# Antibody mutations against an Atopobiaceae PLP-dependent transferase

The target is a PLP-dependent transferase from Atopobiaceae, possibly a single domain of it.

Target sequence: MADARYGSGLVPGGAGAGPLPSLEALGALSREMGSERWRLCSDVAQVVASYLACHPRVARVRYPGLREDALYGRASCELVGGFGPIVCYEDAATGEWHTLDLTDETDARAVIARLG

Starting antibody Fv, numbered sequentially along each chain: VH: EVQLVESGPALVKPTQTLTLTCSFSGFSLSDSPGAISWIRQPPGKALEWLALIQTNLDIGYITYSSSLKTRLTISKDTSKSQVVLTMTNMDPVDTATYYCARSLAYQGNDDKAFNLWGRGTLVTVSS VL: QPVLTQPPSASGTPGQRVTISCSGSSSNIGRRAVSWYQQVPGTAPKLLIYGNSNRPSGVPDRFSGSKSATSASLAISGLQSEDEADYYCAAWDVSPDPSSVFGGGTKLTVL

A model of the two together, with the target as the first chain:
């Protein structure tokens, strides 16, 4: 897939997409983590997702905090204090999906430097 | 309204360095992630992509055309809303209209298409 | 030497349907979405199609795009005299350093 391949500007179905947690799982993680840690890792993840979204080596990015993601509308209503630490992206050359768990990351610059 | 305007010299002598500026204007309250590319077109010929810089983050990804990368430098000054391209050792074959163009990422497609173009600036390289 | 191959010219009469092909490879059109640009002589290119088949706001629905394997096609139905222009396909290439690649362009003449 790729989608029923692509609806007009909507995220195509999730086949081939990386494994974002459900909003229910993200909500549970937020409650477990507490509001301060959740906000910090969410801020890092937001920057990292935005970096990957424009990267020519990256075909697609999944993160609920990107306005273009199919989950954005629901996530904006259902999550509090941020969109969480999980970012998924597809390598354009190989088609492989990667999952970044940024739970313990406090410095988006360091993460971006490792990603290249 | 969002607008891109190229500026730079109309005439450059061979071996000189070309510096082009792309000025971004307009108020954006909700931009998606974006990048600026430089693309050139010799008179009567096809478009050729030169370089890209991501503009929505301070630490922006940069990439260059592989055949020209030793001659190109792209940079940005976000406080001035400008992107700058420098191309060294100009030659008459580099005569072209130079465009800056913006791309935005869209979910669900690799949609780094160039959705906004400047009007272009003609650079002539002549002895 | 453009990386993507287009016919250098195409023609049609008003009201007809014209298609313009774009041939690439597994490293560009085979992996990445195709965009199309219209360039009226003396002006900057304008985005006509993105994501293989999507039209930006303001582009008439008589323009359509499609992709199969490593090739893409732009179709213009109900051809009008103002469609006389150059048309370029483009895609990103996934080579070791990514680059955007264009076709050589197709000059469309409306007879």
């Amino acid at each position: 897939m790729a989608d029923a391949r692509y609806g007009s500007g909507l995220v195509p179905g999730g086949a081939g997409a990386g494994p974002l947690p459900s909003l229910e799982a993200l909500g549970a993680l937020s409650r477990e983590m507490g509001s301060e840690r959740w906000r910090l890792c969410s801020d890092v993840a937001q920057v990292v997702a935005s970096y990957l979204a424009c990267h020519p080596r990256v075909a697609r990015v999944r993160y609920p905090g990107l306005r273009e993601d199919a989950l954005y509308g629901r996530a904006s209503c259902e999550l509090v204090g941020g969109f969480g630490p999980i970012v998924c992206y597809e390598d354009a050359a190989t088609g492989e999906w990667h999952t970044l768990d940024l739970t313990d990351e406090t410095d988006a610059r360091a993460v971006i430097a490792r990603l290249g | 309204e969002v607008q891109l305007v190229e500026s730079g010299p109309a005439l450059v002598k061979p071996t000189q360095t070309l510096t082009l500026t792309c000025s971004f204007s307009g108020f954006s309250l909700s931009d998606s992630p974006g990048a600026i590319s430089w693309i050139r077109q010799p008179p009567g010929k096809a478009l050729e992509w030169l370089a890209l810089i991501q503009t929505n983050l301070d630490i922006g990804y940069i990439t260059y055309s592989s055949s020209l990368k030793t001659r190109l430098t792209i940079s940005k000054d976000t406080s001035k809303s400008q992107v700058v391209l420098t191309m060294t050792n100009m030659d008459p074959v580099d005569t072209a209209t130079y465009y800056c163009a913006r791309s935005l990422a869209y979910q669900g497609n690799d949609d780094k298409a160039f959705n906004l173009w400047g009007r272009g600036t003609l650079v002539t390289v002549s002895s | 030497q453009p990386v993507l191959t287009q016919p250098p010219s195409a023609s049609g009469t008003p009201g007809q349907r014209v298609t313009i092909s774009c041939s690439g490879s597994s490293s560009n059109i085979g992996r990445r979405a195709v965009s199309w640009y219209q360039q009226v002589p003396g002006t900057a290119p304008k985005l006509l199609i993105y994501g293989n088949s999507n039209r930006p706001s303001g582009v008439p629905d008589r323009f359509s795009g499609s992709k199969s394997a490593t090739s893409a096609s732009l179709a213009i139905s109900g051809l009008q005299s103002e469609d006389e222009a150059d048309y370029y396909c483009a895609a990103w290439d996934v080579s070791p350093d990514p680059s955007s690649v264009f076709g050589g362009g197709t000059k469309l003449t409306v007879l």

All structures and binding outcomes here are computational predictions, and none has been measured.

## Light CDR3 and the heavy-chain loops

Trial 1 combines heavy Tyr106Leu and light Pro98Leu. The tyrosine grazes target Glu68, and the proline rests against target Pro56 and Arg57. This form is predicted to perform worse than the parent sequence, the best design so far, which stays in place. Both leucines keep the old contacts, but light Val94 loses target Ala92. Proline restricts the backbone, so removing it may loosen light CDR3.

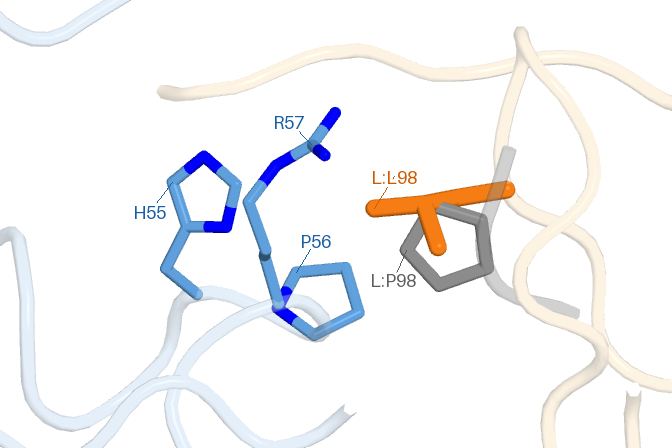
Light Pro98Leu beside target His55, Pro56 and Arg57, with the old side chain gray, the new one orange and target residues blue. Only one of the repeated predictions is pictured each time, with dashes for its possible hydrogen bonds; a bond that most other predictions lack is treated as absent in the text.

Trial 2 pairs heavy Leu57Phe, at a residue lying against target Ser50 and Tyr51, with light Pro98Ser, again beside target Pro56 and Arg57. Modelled binding weakens, and the pair is dropped. Phe57 adds target Val47, while Ser98 loses target Arg57. The shared loss of proline in these two trials suggests a role for its ring, though neither isolates it.

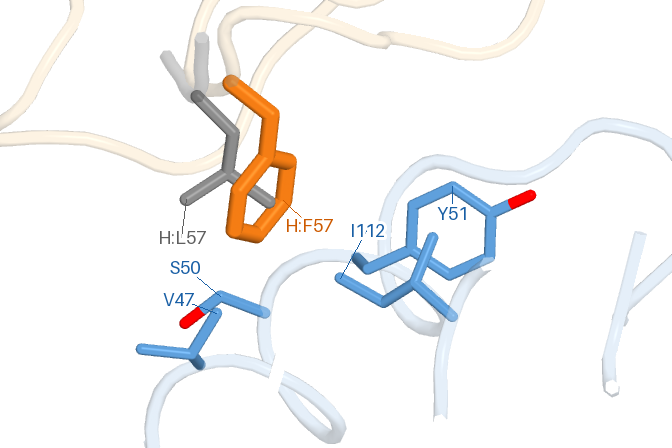
Heavy Leu57Phe near target Val47, Ser50 and Tyr51.

Trial 3 makes heavy Ser30Pro and Gly34Leu in CDR1. Ser30 has no stable target contact, and Gly34 only brushes target Cys54. Predicted affinity stays level, so the parent sequence stands. Neither replacement engages the target further, which probably explains the tolerance.

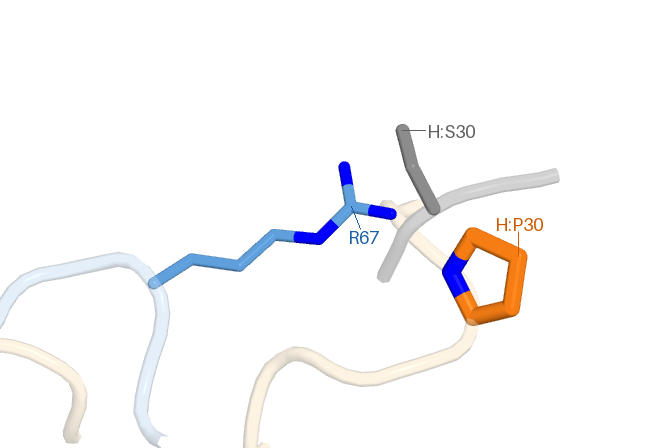
Heavy Ser30Pro with target Arg67.

## Around target Cys54 and Pro56

Trial 4 introduces heavy Tyr61Phe and Ser103Met. Tyr61 sits against target Tyr51, His55 and Pro56, while Ser103 makes no lasting contact. The variant is predicted to outperform the parent sequence and replaces it. Phe61 keeps the same partners, Met103 reaches target Cys54, and heavy Leu57 adds target Val47, although heavy Ala105 loses target Ala53. Shedding a hydroxyl and adding a flexible nonpolar side chain may both suit this largely hydrophobic patch.

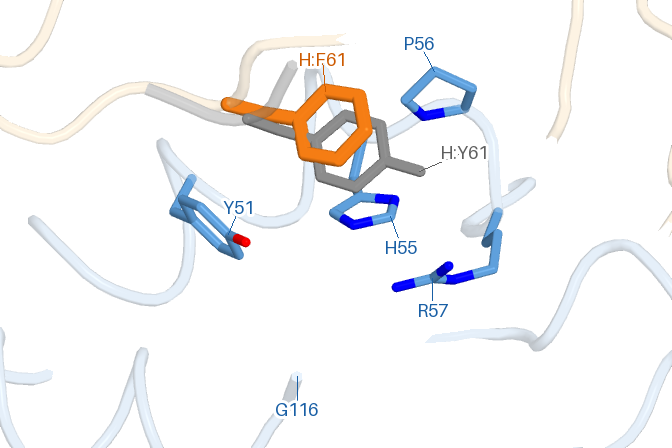
Heavy Tyr61Phe among target Tyr51, His55, Pro56 and Arg57.

Trial 5 tests heavy Ala105Met and Lys112Leu. Both original residues contact target Cys54, and the lysine also hydrogen-bonds to the backbone of target Val58. Computed binding is weaker, and neither mutation is kept. Met105 adds target Ala53, but Leu112 makes only glancing contacts, and light Arg32 and Val94 lose target Ala92. Leucine's inability to replace the lysine's hydrogen bond is a likely cost.

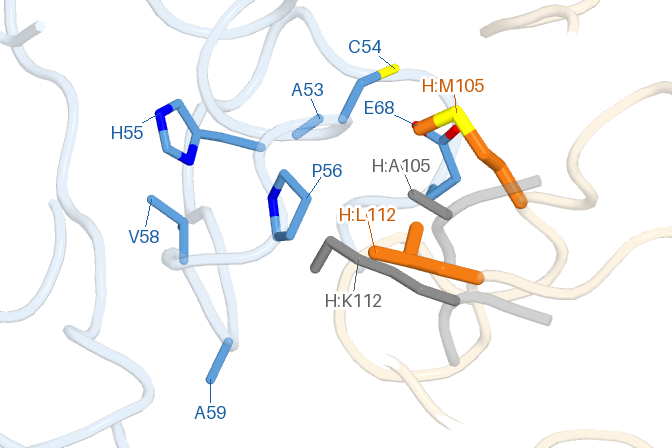
Heavy Lys112Leu and Ala105Met near target Ala53, Cys54, Pro56 and Val58.

## Heavy CDR2 and both CDR1 loops

Trial 6 combines heavy Leu57Tyr and Tyr106Asn. Leu57 covers target Val47, Ser50 and Tyr51, and Tyr106 now leans on target Glu68. Expected affinity matches the parent sequence, which is retained. Tyr57 loses target Tyr51, and Asn106 only skims target Glu68. Meanwhile heavy Gln54 and Asn56 gain hydrogen bonds to target Ser50, and heavy Ile59 reaches target Val47, perhaps offsetting the losses.

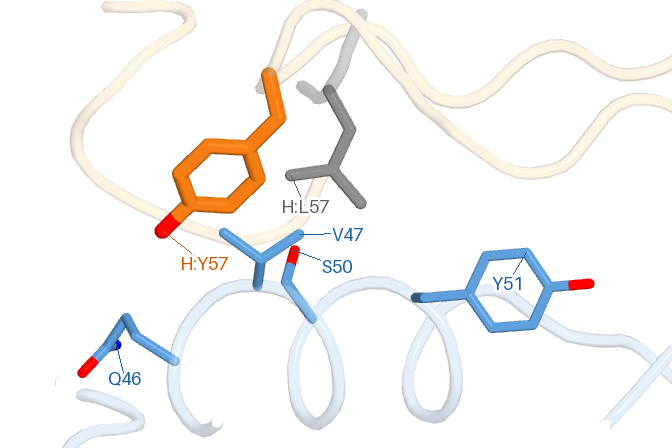
Heavy Leu57Tyr beside target Val47, Ser50 and Tyr51.

Trial 7 makes heavy Asp58Asn and Gly60His, whose original residues lightly touch target Arg109 and Tyr51, respectively. The form is predicted to perform on a par with the parent sequence and is set aside. Both positions stay marginal, though heavy Gln54 gains target Tyr51 and heavy Ile59 gains target Ile112. The aspartate's charge apparently matters little, despite the nearby arginine.

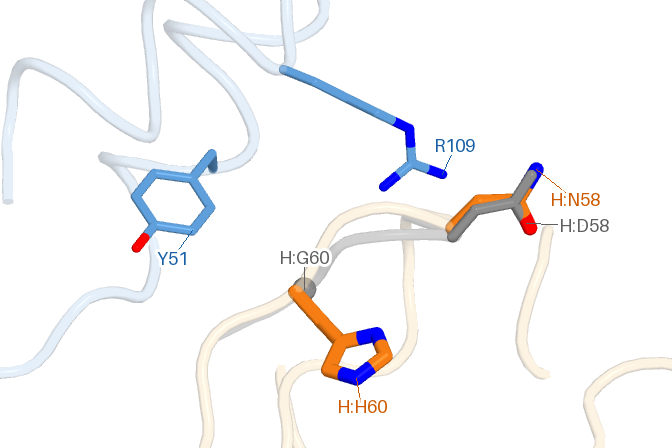
Heavy Gly60His and Asp58Asn near target Tyr51 and Arg109.

Trial 8 pairs heavy Gly34Ser, at the fringe of target Cys54, with light Arg31Pro, at a residue hydrogen-bonded to the backbone of target Ala93. Modelled binding is unchanged, as is the parent sequence. Ser34 remains marginal, and Pro31 loses the bond and merely brushes target Ala92. That bond seems dispensable, perhaps because water can replace it.

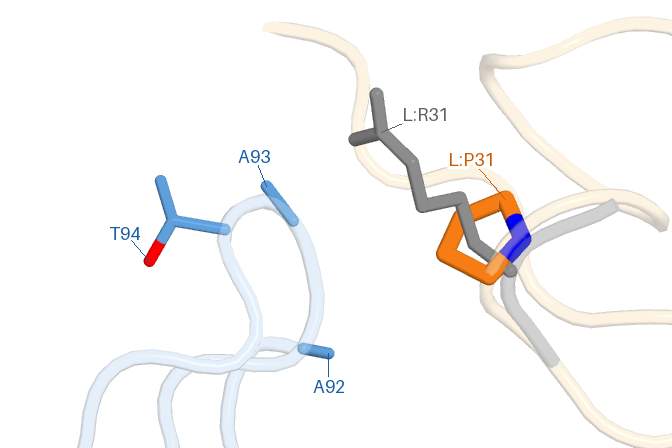
Light Arg31Pro beside target Ala92, Ala93 and Thr94.

## The two CDR3 loops

Trial 9 introduces heavy Gln107Asn and Lys112Glu. In this parent sequence, Gln107 only grazes target Ala53, Arg60, Val61, Leu66 and Glu68, while Lys112 contacts target Cys54 and bonds to the target Val58 backbone. Predicted affinity falls, and the pair is discarded. Asn107 skims target Glu68, and Glu112 has no stable contact. Heavy Asn109 takes over the backbone bond and meets target Ala59, but heavy Asp110 loses Ala59, and light Arg32 and Val94 again lose target Ala92. Both lysine replacements share that light-chain loss, suggesting Lys112 helps position the whole Fv.

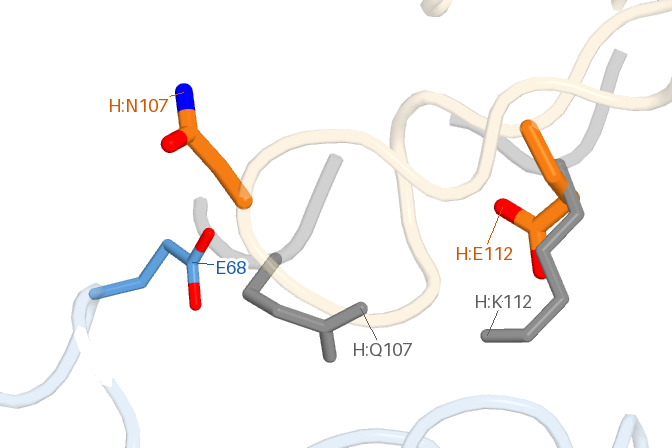
Heavy Gln107Asn and Lys112Glu with target Glu68, the old binder superimposed on the new pose.

Trial 10 tests heavy Met103Ile and light Trp92Ile, whose original side chains press against target Cys54 and Pro56, respectively. This form is predicted to do worse than the parent sequence and is not kept. Ile103 loses its contact, and Ile92 hardly reaches target Pro56. New contacts from heavy Gln54 to target Tyr51 and light Arg31 to target Thr94 do not compensate. Isoleucine probably lacks both methionine's reach and tryptophan's broad face for a proline ring.

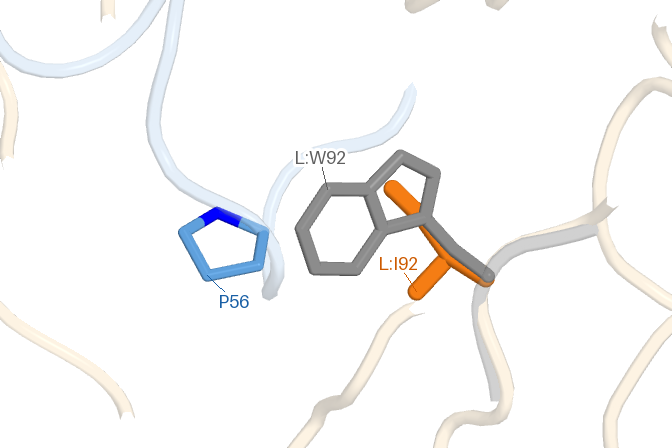
Light Trp92Ile next to target Pro56.

## Heavy CDR2 and target Val47 to Pro56

Trial 11 combines heavy Phe61Thr and Asp110Met. Phe61 meets target Tyr51, His55 and Pro56, and Asp110 meets target Ala59. Computed binding holds steady, so the parent sequence remains. Thr61 keeps target His55 and hydrogen-bonds to the target Tyr51 backbone, while Met110 loses contact. Heavy Thr63 picks up target Pro56, and heavy Gln54 and Asn56 bond to target Ser50. An aromatic ring at heavy 61 therefore looks optional.

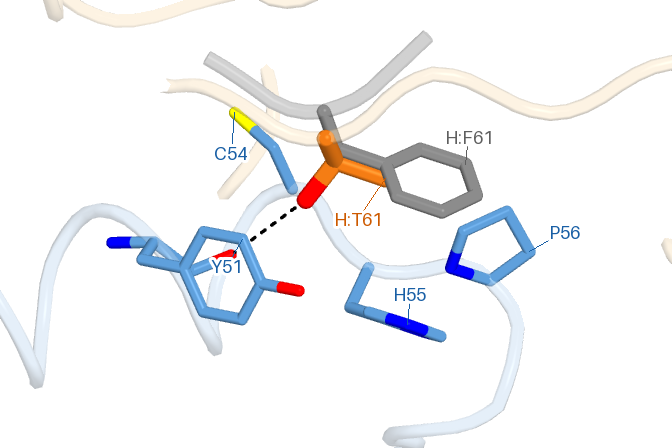
Heavy Phe61Thr among target Tyr51, Cys54, His55 and Pro56.

Trial 12 makes heavy Asp58Gly and Ile59Tyr. Asp58 brushes target Arg109, and Ile59 lies against it. Predicted affinity stays level, and neither mutation advances. Gly58 loses contact, Tyr59 spreads across target Val47, Arg109 and Ile112, and heavy Leu52 reaches target Pro56. The contacts do not explain why this wider coverage brings no gain.

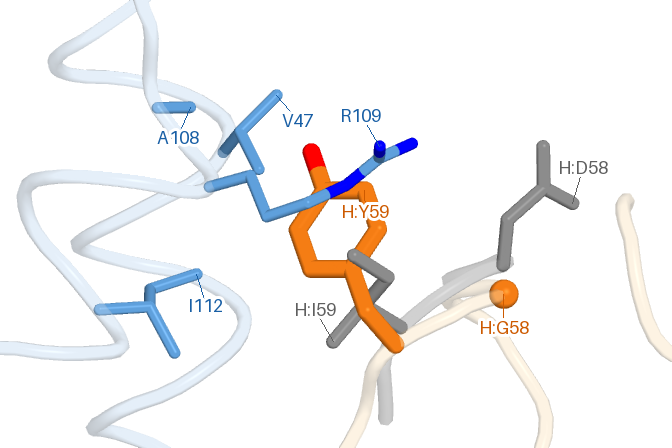
Heavy Ile59Tyr and Asp58Gly near target Val47, Arg109 and Ile112.

Trial 13 pairs heavy Phe61Leu, facing target Tyr51, His55 and Pro56, with heavy Gln107Asp, at a residue with only faint contacts, including target Glu68. The form is predicted to perform better and becomes the parent sequence. Leu61 keeps those partners and adds target Cys54. Asp107 has no stable contact, but heavy Asp31 gains a salt bridge with target Arg67. Leucine may fit the end of this target helix more closely than a flat ring, though the salt bridge could also contribute.

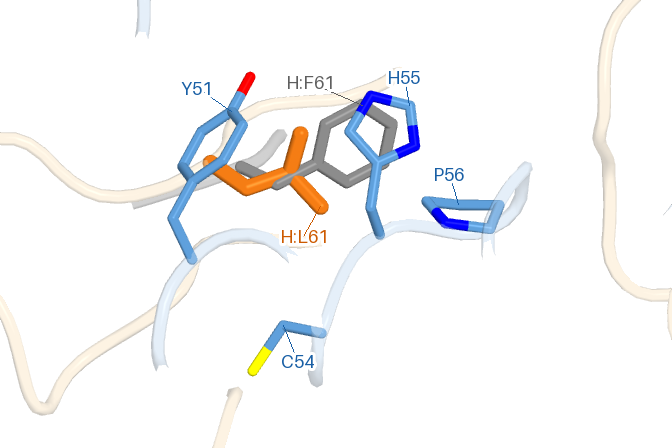
Heavy Phe61Leu among target Tyr51, Cys54, His55 and Pro56.

Trial 14 tests heavy Leu61Tyr, restoring the starting residue, with heavy Asn109Ala. Leu61 contacts target Tyr51, Cys54, His55 and Pro56, while Asn109 skims target Ala59 and Arg60. Modelled binding weakens, and the parent sequence stays. Tyr61 loses target Cys54, Ala109 remains marginal, and heavy Gln54 gains target Tyr51. This supports a preference for leucine at heavy 61, without isolating it.

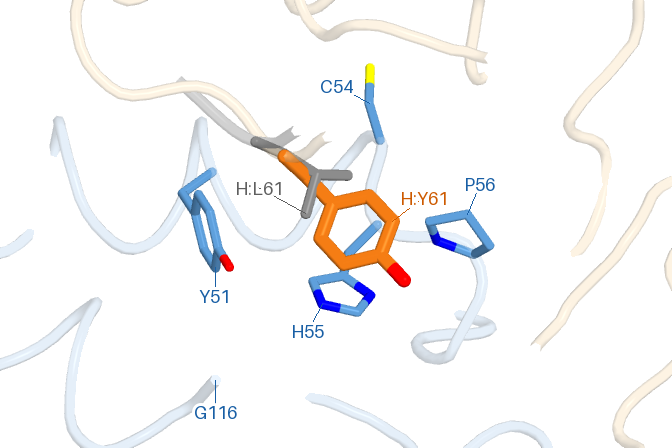
Heavy Leu61Tyr near target Tyr51, Cys54, His55 and Pro56.

Trial 15 introduces heavy Gln54Tyr and Leu57Ile. Gln54 hydrogen-bonds to the backbone of target Ser50 and contacts target Cys54, and Leu57 covers target Val47, Ser50 and Tyr51. Predicted affinity falls sharply, and the pair is rejected. Tyr54 lies against target Ser50, Tyr51 and Cys54, moving its bond to the Tyr51 backbone, while Ile57 keeps only target Val47. Heavy Ala105 and Tyr106 lose target Cys54 and Glu68, respectively. The bulky ring may wedge neighboring loops away from the target.

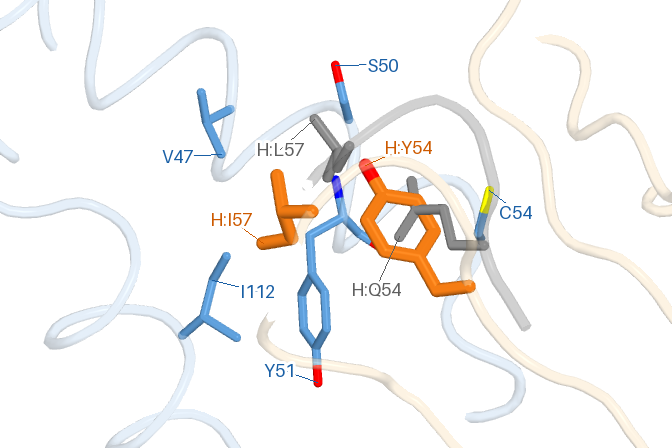
Heavy Gln54Tyr and Leu57Ile along target Val47, Ser50, Tyr51 and Cys54.

## Heavy Tyr106 and target Glu68

Trial 16 combines heavy Leu57Val, over target Val47, Ser50 and Tyr51, with heavy Tyr106His, against target Glu68. The form is predicted to underperform the parent sequence and is dropped. Val57 only grazes target Val47 and Ser50, while His106 keeps Glu68. Heavy Asp107 gains a backbone bond with target Asp69, but heavy Asp31 loses close packing with target Arg67. Like isoleucine, valine branches near the backbone and seems to cover this helix poorly.

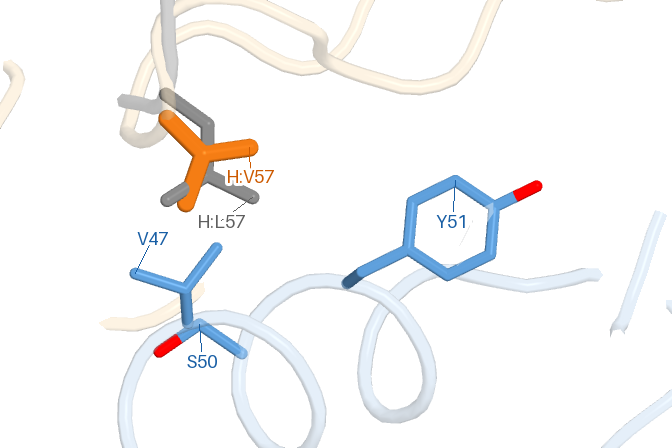
Heavy Leu57Val beside target Val47, Ser50 and Tyr51.

Trial 17 makes heavy Gly34Thr and Tyr106Gly. Gly34 brushes target Cys54, and Tyr106 rests on target Glu68. Computed binding improves, and both mutations are kept. Thr34 stays marginal, and Gly106 lightly touches target Ala53, Leu66, Glu68 and Asp69. Heavy Pro33 gains target Leu66, and heavy Lys112 adds a bond to the target Ala59 backbone. Removing the side chain entirely may let the loops settle closer, although threonine's share cannot be separated.

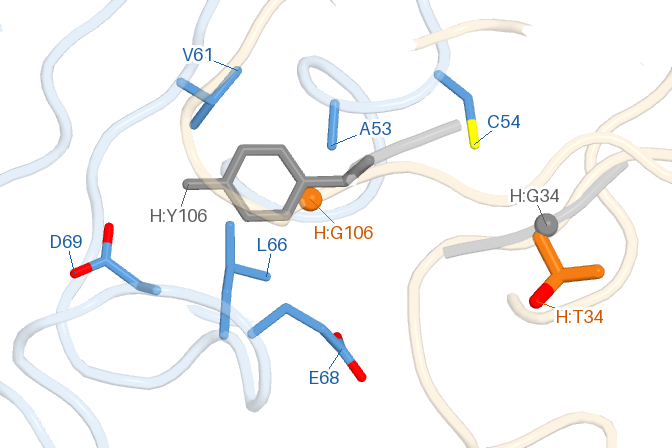
Heavy Tyr106Gly and Gly34Thr near target Ala53, Cys54, Leu66 and Glu68.

## What the target wants from a binder

The best design comes from trial 17 and carries heavy Gly34Thr, Tyr61Leu, Ser103Met, Tyr106Gly and Gln107Asp, with the light chain unchanged. Its interface is modelled confidently, and it is predicted to bind far better than the start.

Final sequence: VH: EVQLVESGPALVKPTQTLTLTCSFSGFSLSDSPTAISWIRQPPGKALEWLALIQTNLDIGLITYSSSLKTRLTISKDTSKSQVVLTMTNMDPVDTATYYCARMLAGDGNDDKAFNLWGRGTLVTVSS VL: QPVLTQPPSASGTPGQRVTISCSGSSSNIGRRAVSWYQQVPGTAPKLLIYGNSNRPSGVPDRFSGSKSATSASLAISGLQSEDEADYYCAAWDVSPDPSSVFGGGTKLTVL

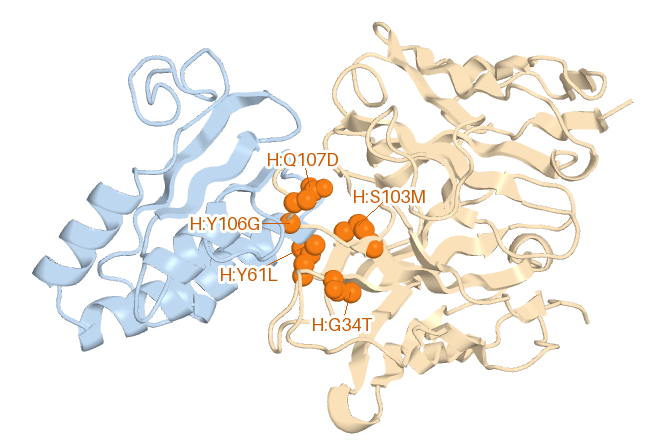
The whole final complex, with the target pale blue, the binder pale orange and side chains that differ from the start as orange spheres.

The predictions favor close nonpolar packing along target Val47 to Pro56, supported by hydrogen bonds to the target backbone. Because every trial pairs mutations, preferences at single positions remain inferences.

On the heavy chain, they favor Leu61 against target Tyr51, Cys54, His55 and Pro56, the long Met103 reaching target Cys54, and Leu57 across target Val47, Ser50 and Tyr51. Gln54 supplies hydrogen bonding to target Ser50, and Lys112 to the backbone of target Ala53, Val58 and Ala59. Glycine at heavy 106, together with Thr34, appears to allow a closer approach. On the light chain, they favor keeping the rings of Trp92 and Pro98 against target Pro56. Heavy 30, 58 and 60 and light 31 appear tolerant.

The predictions argue against replacing heavy Lys112 or light Pro98, a bulky ring at heavy 54, tyrosine at heavy 61, and side chains that branch near the backbone at heavy 57, heavy 103 or light 92. Extra bulk at the edge, as at heavy 59, adds contacts without a predicted benefit.